A binder at this site had to suit a surface crowded with charge. Lysines and arginines, interspersed with acidic residues, projected from strands, loops and helices, with a few nonpolar side chains among them. Such charged groups are flexible and well hydrated, so a partner that covers them must repay the cost of displacing their water. The target was the eukaryotic small ribosomal subunit protein uS10, and the binder was a 122-residue nanobody.

Target sequence: MSVKVQSGFKADDGKPTQDESVNKIHRIRMTLTSTNVKSLEKVCADLIKGAKDKELKVFGPVRMPTKVLRITTRKTPCGEGSKTWDRFQLRIHKRVIDLRSTSQNVKQVTSIAIDPGVDVEVTIADH

Starting nanobody: EVQLVESGGGVVQPGGSLRLSCAASGFTFSNYFLYWYRQAAGIERELIASISVRGKTIYVDSVKGRFTISRDNSENTMYLQMNSLRAEDTGLYYCAAEPADDYEPPPEPEYWGQGTLVTVSS

This is the structural model for those sequences.
Amino acid sequence: MSVKVQSGFKADDGKPTQDESVNKIHRIRMTLTSTNVKSLEKVCADLIKGAKDKELKVFGPVRMPTKVLRITTRKTPCGEGSKTWDRFQLRIHKRVIDLRSTSQNVKQVTSIAIDPGVDVEVTIADH
Amino acid sequence: EVQLVESGGGVVQPGGSLRLSCAASGFTFSNYFLYWYRQAAGIERELIASISVRGKTIYVDSVKGRFTISRDNSENTMYLQMNSLRAEDTGLYYCAAEPADDYEPPPEPEYWGQGTLVTVSS
């Protein structure tokens, strides 16, 4: 299962994960998405720096295909005006960073402040 | 040809000790993360210990305090010192290696040995 970290919020860990249920070294995947490439790259760099400071095995960042959303609207509010359409593009950029580590170490790495508009999802990718 | 070869397995009584070795040929360990995996009967391989390029170690809780991973880059060899062995430590032990800086993450480490058997029984 995955754990989401909402953009614009610190991870709420008012109750730190201290359970002993996961005593394995996992391949853990952080999936980052944003419409703002600069914020996305900054968050990726901060996460990678934190993981490398802890001497964890880091894979990536891997650039995933950008999702392009196209929205078509009429240029006029009245239906019988101009027959022209506005087209808007929304680009959703995606990066993946993998770690070979424990959940505790990943929690420490992800305890940074994440820029608004960057969405981080943490999943266990043990295949 | 690139090879990892494990050695040092055998039969030991509970509470005993063994030292496993993993020797590399065809490449050098100097820029690699190194791992020990264990596979008990009917269970998938699990990563039990890792050592970074600079020697920082991580262990699963079930072996922490009993097993010690180490590396000797000049001998191109990695070791696993196993103390206070228990019956549940019985299994096939594999060494594995990954380059320190990978851009594309493979699902498993790049190089593996064939395994050395450890049996803990009275």

Every structure and effect described here was computed, and none was confirmed by experiment. Residues are numbered sequentially along each chain, without an antibody numbering scheme. All replacements were made in the binder, in its framework or its three recognition loops (CDR1 to CDR3), and each variant was compared with the parent sequence, meaning the best design up to that point.

The first variant carried Ile58Phe in CDR2, and its predicted affinity fell relative to the parent sequence. The isoleucine had rested against target Ile25, whereas the variant could not be placed on the target with confidence. A rigid aromatic ring may have fitted poorly where a branched aliphatic chain had sat, although without a reliable structure this remained an inference.

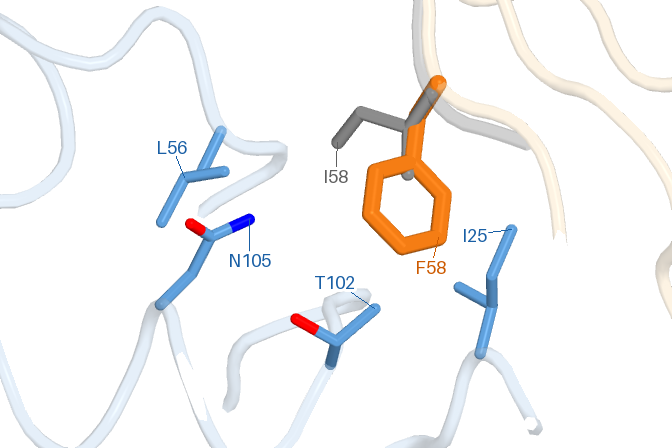
Ile58Phe overlaid on the parent pose near target Ile25 and Leu56, with the old side chain gray, the new one orange and target residues blue. These views use one predicted model apiece and draw its polar contacts as dashes; a bond that most other predictions lack is treated as absent in the text.

Next came Phe33Tyr in CDR1 with Glu98Asp and Tyr103Lys in CDR3, and modelled binding worsened. Binder Phe33 had lain against target Glu55, Leu56 and Lys57. Binder Glu98 had touched target Lys57 and Phe59 and formed a salt bridge with target Arg100, while the tyrosine at 103 had only grazed the surface. No dependable complex emerged. Aspartate, one methylene shorter than glutamate, might have fallen short of the arginine, but the three effects could not be separated.

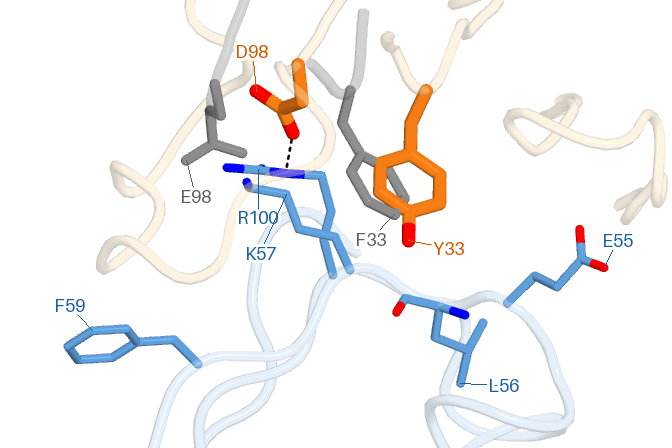
Phe33Tyr and Glu98Asp with target Glu55, Leu56, Lys57, Phe59 and Arg100.

Phe33Gln, Pro99Asp and Ala100Glu together were predicted to leave the nanobody binding less tightly. Binder Pro99 and Ala100, in CDR3, had both hydrogen-bonded to target Lys57 through their backbones. Acids near a lysine can look attractive, but backbone bonds depend on loop shape, which removing a proline could have loosened. Losing the aromatic ring at 33 was another possible cause, and the variant's uncertain placement left the question open.

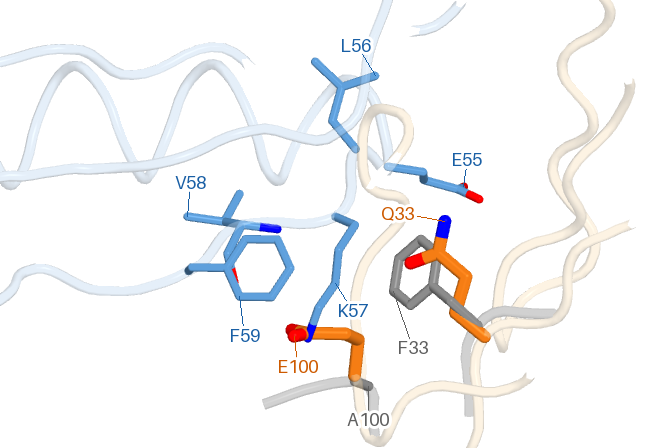
Phe33Gln and Ala100Glu overlaid on the parent pose, beside target residues Glu55 through Phe59.

According to the model, Tyr103Val alone probably impaired recognition of the target. The tyrosine had only brushed target Gly60 and Val62, yet with valine there was no clear binding arrangement. Those slight contacts did not explain the loss.

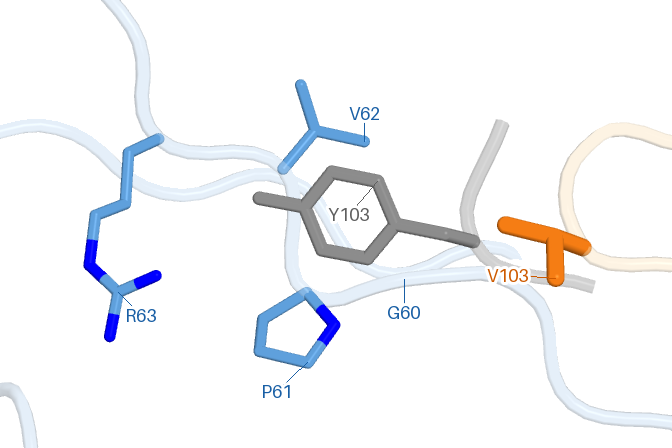
Tyr103Val near target Gly60, Pro61, Val62 and Arg63.

A variant combining Ala100Gly, Glu104Tyr and Pro107Glu, all in CDR3, had lower computed affinity than the parent sequence. The backbones of binder Ala100 and Pro107 had bonded to target Lys57 and Arg27, respectively, and binder Glu104 had just reached target Val62. The new complex was too uncertain to read. Introducing glycine while removing proline may have made the loop more mobile, but no single replacement could be blamed.

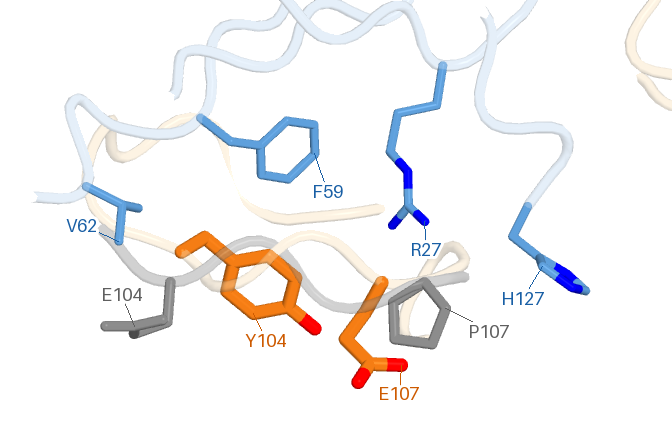
Pro107Glu and Glu104Tyr with target Arg27, Phe59, Val62 and His127.

For Ser52Tyr in CDR2, the predicted consequence was weaker binding. The serine had hydrogen-bonded to target Glu55, and the variant found no convincing position. Tyrosine also offers a hydroxyl, but holds it much farther from the backbone, so it probably could not reproduce this short-range bond.

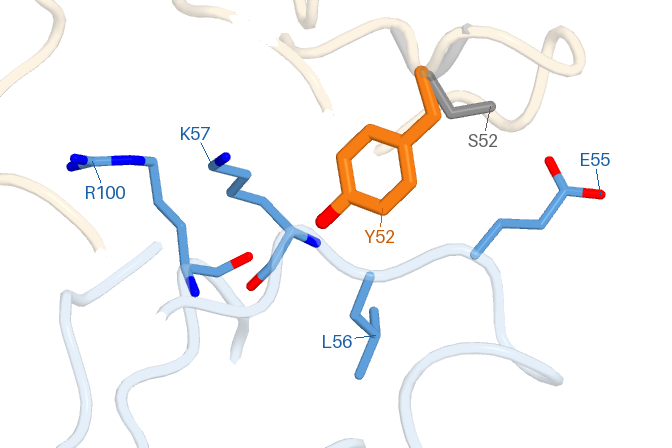
Ser52Tyr overlaid on the parent pose, near target Glu55, Leu56, Lys57 and Arg100.

Ile58Phe, Tyr103Phe and Pro107Glu in combination were expected to loosen the nanobody's hold. The original residues had supplied packing against target Ile25, a light touch on target Gly60 and Val62, and a backbone bond to target Arg27. What took their place could not be modelled reliably. Ile58Phe had already been unfavorable alone and might have accounted for the result, which therefore said little about its companions.

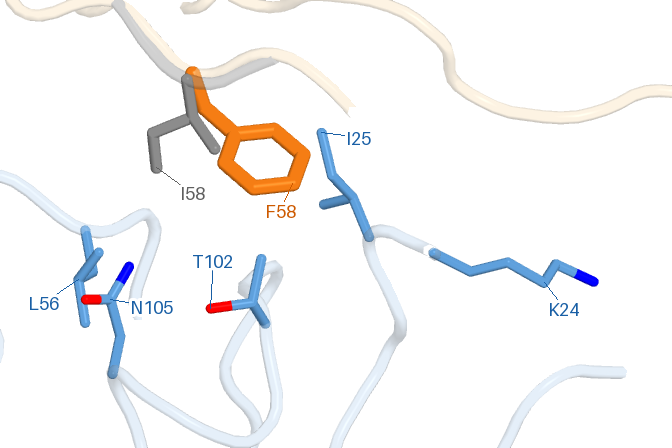
Ile58Phe overlaid on the parent pose, among target Lys24, Ile25, Leu56, Thr102 and Asn105.

In the calculation, Arg54Ala in CDR2 with Ala100Asp and Tyr103His probably weakened recognition. Binder Arg54 had leaned on target Glu55, so alanine removed both a contact and a positive charge near that acid. The other replacements altered a residue whose backbone bonded to target Lys57 and one at the fringe of the interface. With no trustworthy complex, any of them could have contributed.

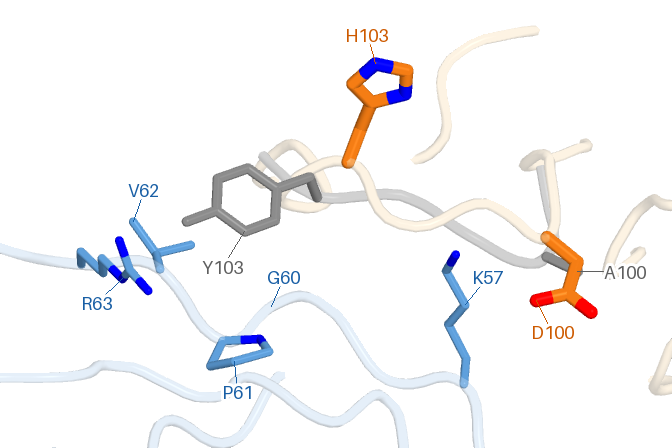
Tyr103His and Ala100Asp overlaid on the parent pose, with target Lys57 and Gly60 through Arg63.

The variant bearing Tyr35Phe, Arg54Lys and Asp102Phe, one replacement in each CDR, showed decreased predicted affinity. Binder Tyr35 had packed against target Arg100 and binder Arg54 against target Glu55, while the aspartate had skimmed target Lys57, Phe59 and Gly60. The first two changes were conservative, and the third traded a negative charge near a lysine for a ring. The binding geometry was unresolved, as was the cause.

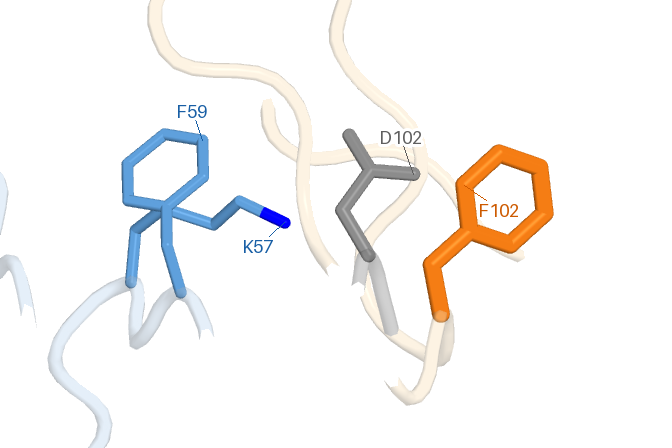
Asp102Phe overlaid on the parent pose, beside target Lys57 and Phe59.

With Asp102Glu alone, modelled binding improved. Where aspartate had hardly reached the target, glutamate formed a salt bridge with target Lys57 and packed against target Phe59. Neighboring binder Tyr103 also gained a backbone-to-backbone hydrogen bond with target Gly60. The extra methylene apparently carried the same charge far enough to meet its partner, while adding a little nonpolar surface beside the ring. This variant became the parent sequence.

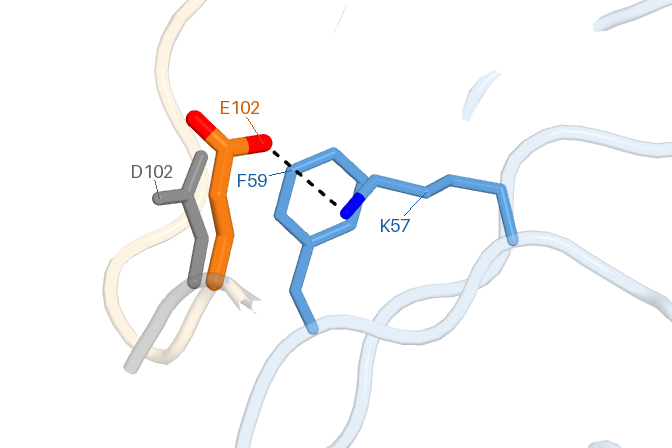
Asp102Glu with target Lys57 and Phe59.

On that background, Phe33Trp was predicted to leave the nanobody binding far less tightly. Phenylalanine had fitted against target Glu55, Leu56 and Lys57, but tryptophan gave no well-defined complex. Its larger ring system may have been hard to accommodate there. The earlier tyrosine and glutamine variants were consistent with a preference for a plain phenyl ring, though both had carried other changes.

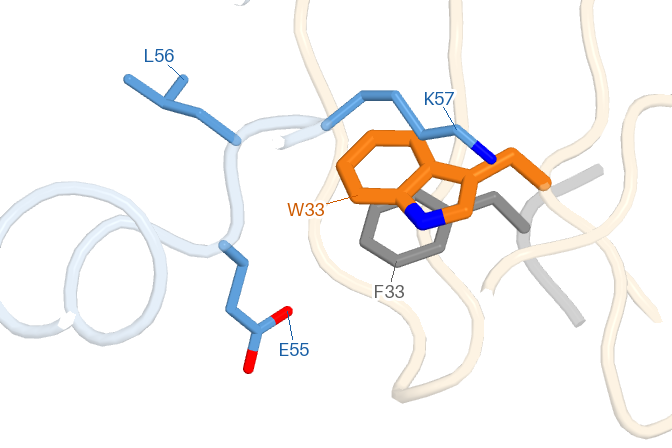
Phe33Trp with target Glu55, Leu56 and Lys57.

The model indicated that Phe33Tyr, Glu98Asp and Pro106Tyr together probably impaired recognition severely. The first two again disturbed the packing along target Glu55 to Lys57 and the salt-bridge partner of target Arg100. Binder Pro106, in CDR3, had sat against target Phe59 with its backbone bonded to target Arg27. No credible placement was found. Phe33Tyr and Glu98Asp had now shared two unfavorable variants, which cast suspicion on the pair without isolating either.

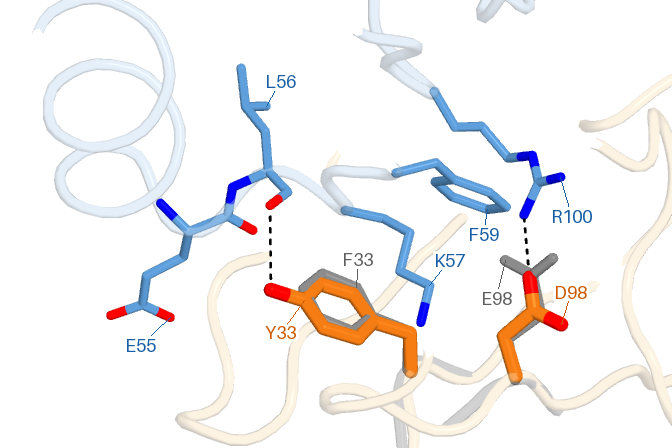
Phe33Tyr and Glu98Asp beside target Glu55 through Lys57, Phe59 and Arg100.

The Ile58Met variant had much lower computed affinity than the parent sequence. The contact with target Ile25 gave way to an indeterminate arrangement. Methionine is nonpolar and similar in size to isoleucine, but unbranched and more flexible. Taken with Ile58Phe, this suggested that hydrophobicity was insufficient here and that shape mattered too.

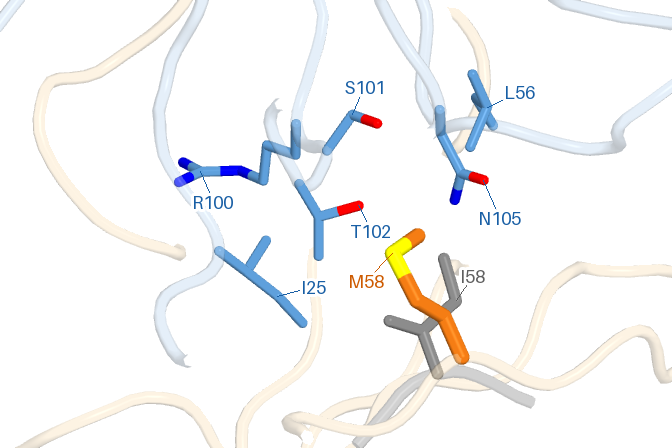
Ile58Met among target Ile25, Leu56, Arg100, Ser101, Thr102 and Asn105.

When Phe29Ile in CDR1 was combined with Pro106Arg and Pro107Glu, predicted binding improved greatly. In the parent sequence, binder Pro107 had by now only glanced off target Arg27 and Arg100; glutamate formed a salt bridge with the former and a backbone hydrogen bond to the latter. Binder Arg106 kept the proline's backbone bond to target Arg27 and its packing against target Phe59, and added a backbone bond to target Arg100. Elsewhere, binder Ser52 gained packing against target Glu55, while neither residue at binder position 29 touched the target consistently.

Removing the adjacent prolines may have let the backbone turn toward target Arg100. Pro107Glu had also appeared in two unfavorable variants, so any benefit from it either depended on its neighbors or had been masked. None of the three replacements was tested alone, and all passed into the new parent sequence.

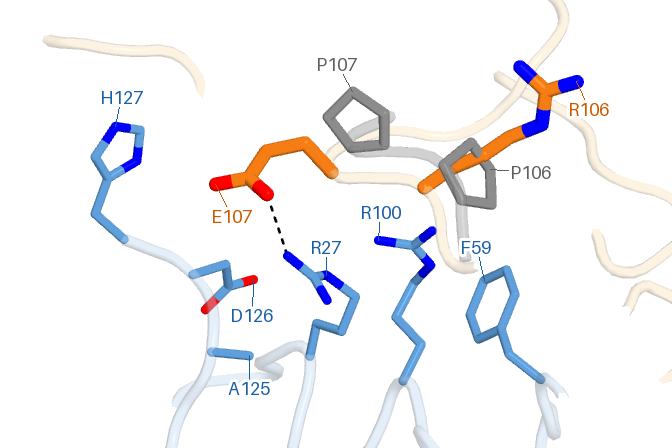
Pro106Arg and Pro107Glu with target Arg27, Phe59, Arg100 and Ala125 through His127.

Arg54Thr and Ile58Val in CDR2, with Asp101Gly in CDR3, were expected to leave binding far weaker. In this parent sequence, binder Arg54 scarcely met target Glu55, binder Ile58 still lay against target Ile25, and binder Asp101 formed a salt bridge with target Lys52. The variant could not be positioned reliably. Glycine removed the bridging carboxylate and valine shortened an already sensitive side chain, so both were plausible contributors.

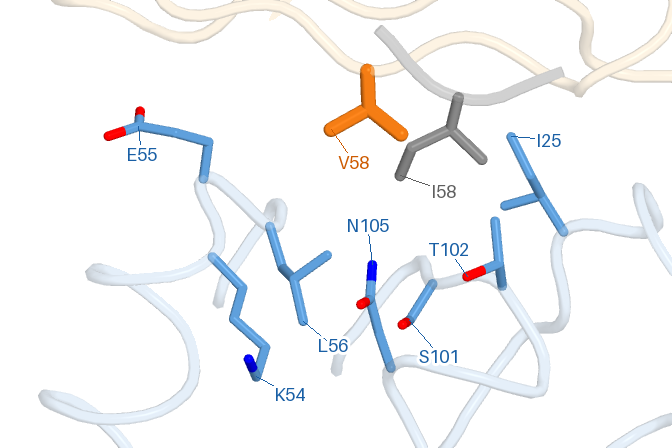
Ile58Val near target Ile25, Lys54, Glu55, Leu56 and Asn105.

As modelled, Pro105Trp in CDR3 probably reduced recognition. Tryptophan retained the proline's contacts with target Arg27, Phe59 and Asp98 and also reached target Arg100. However, binder Arg106 lost its backbone bond to target Arg27, and binder Pro109 lost its packing against target Arg100. The bulky ring seemed to have gained its contact at the expense of its neighbors, and the parent sequence was kept.

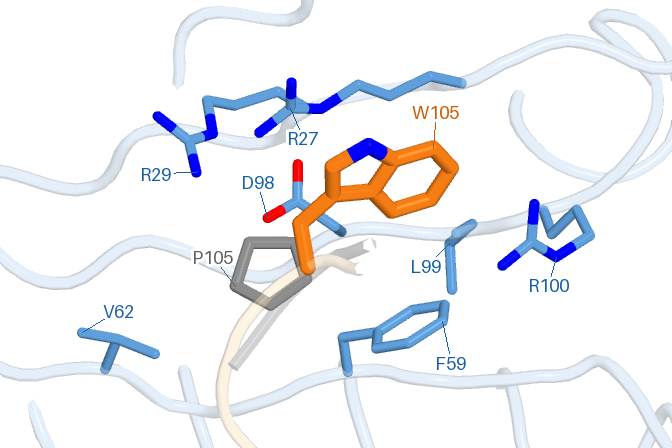
Pro105Trp with target Arg27, Arg29, Phe59, Val62, Asp98 and Arg100.

The best design overall therefore carried Phe29Ile, Asp102Glu, Pro106Arg and Pro107Glu. It was predicted to bind far better than the starting nanobody, although its interface was modelled with only moderate confidence.

Final sequence: EVQLVESGGGVVQPGGSLRLSCAASGFTISNYFLYWYRQAAGIERELIASISVRGKTIYVDSVKGRFTISRDNSENTMYLQMNSLRAEDTGLYYCAAEPADEYEPREEPEYWGQGTLVTVSS

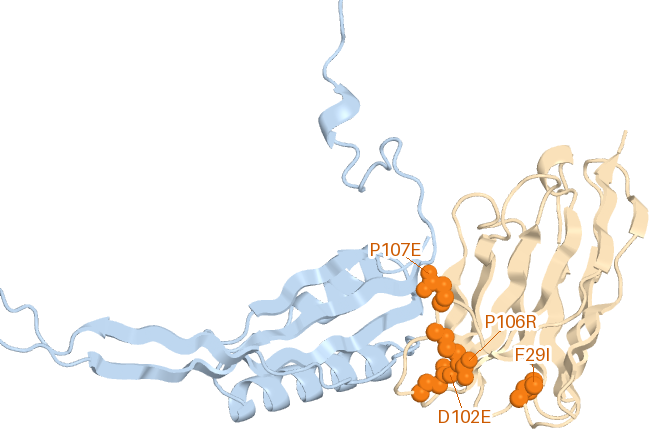
The whole final complex, with the target pale blue, the binder pale orange and the side chains of Phe29Ile, Asp102Glu, Pro106Arg and Pro107Glu as orange spheres.

The predictions favored a CDR3 whose acidic side chains reached the target's basic ones: binder Glu98 to target Arg100, Asp101 to target Lys52, Glu102 to target Lys57 and Glu107 to target Arg27. Only at binder position 102 was the benefit of a longer acid isolated. The same loop offered its backbone to the target, from positions 99 and 100 to Lys57, from 102 and 103 to Gly60, and from 106 and 107 to the two arginines, while binder Glu102, Pro105 and Arg106 covered target Phe59. Outside that loop, the favored binder kept a phenyl ring at 33, a small hydrogen-bonding serine at 52 and a branched isoleucine at 58, supported by its Tyr35 against target Arg100 and its framework Leu47 and Val60 against target Ile25. The predictions argued against added bulk at binder positions 33, 52 and 105, against reshaping the side chain at 58, and against exchanging the tyrosine at 103 for valine.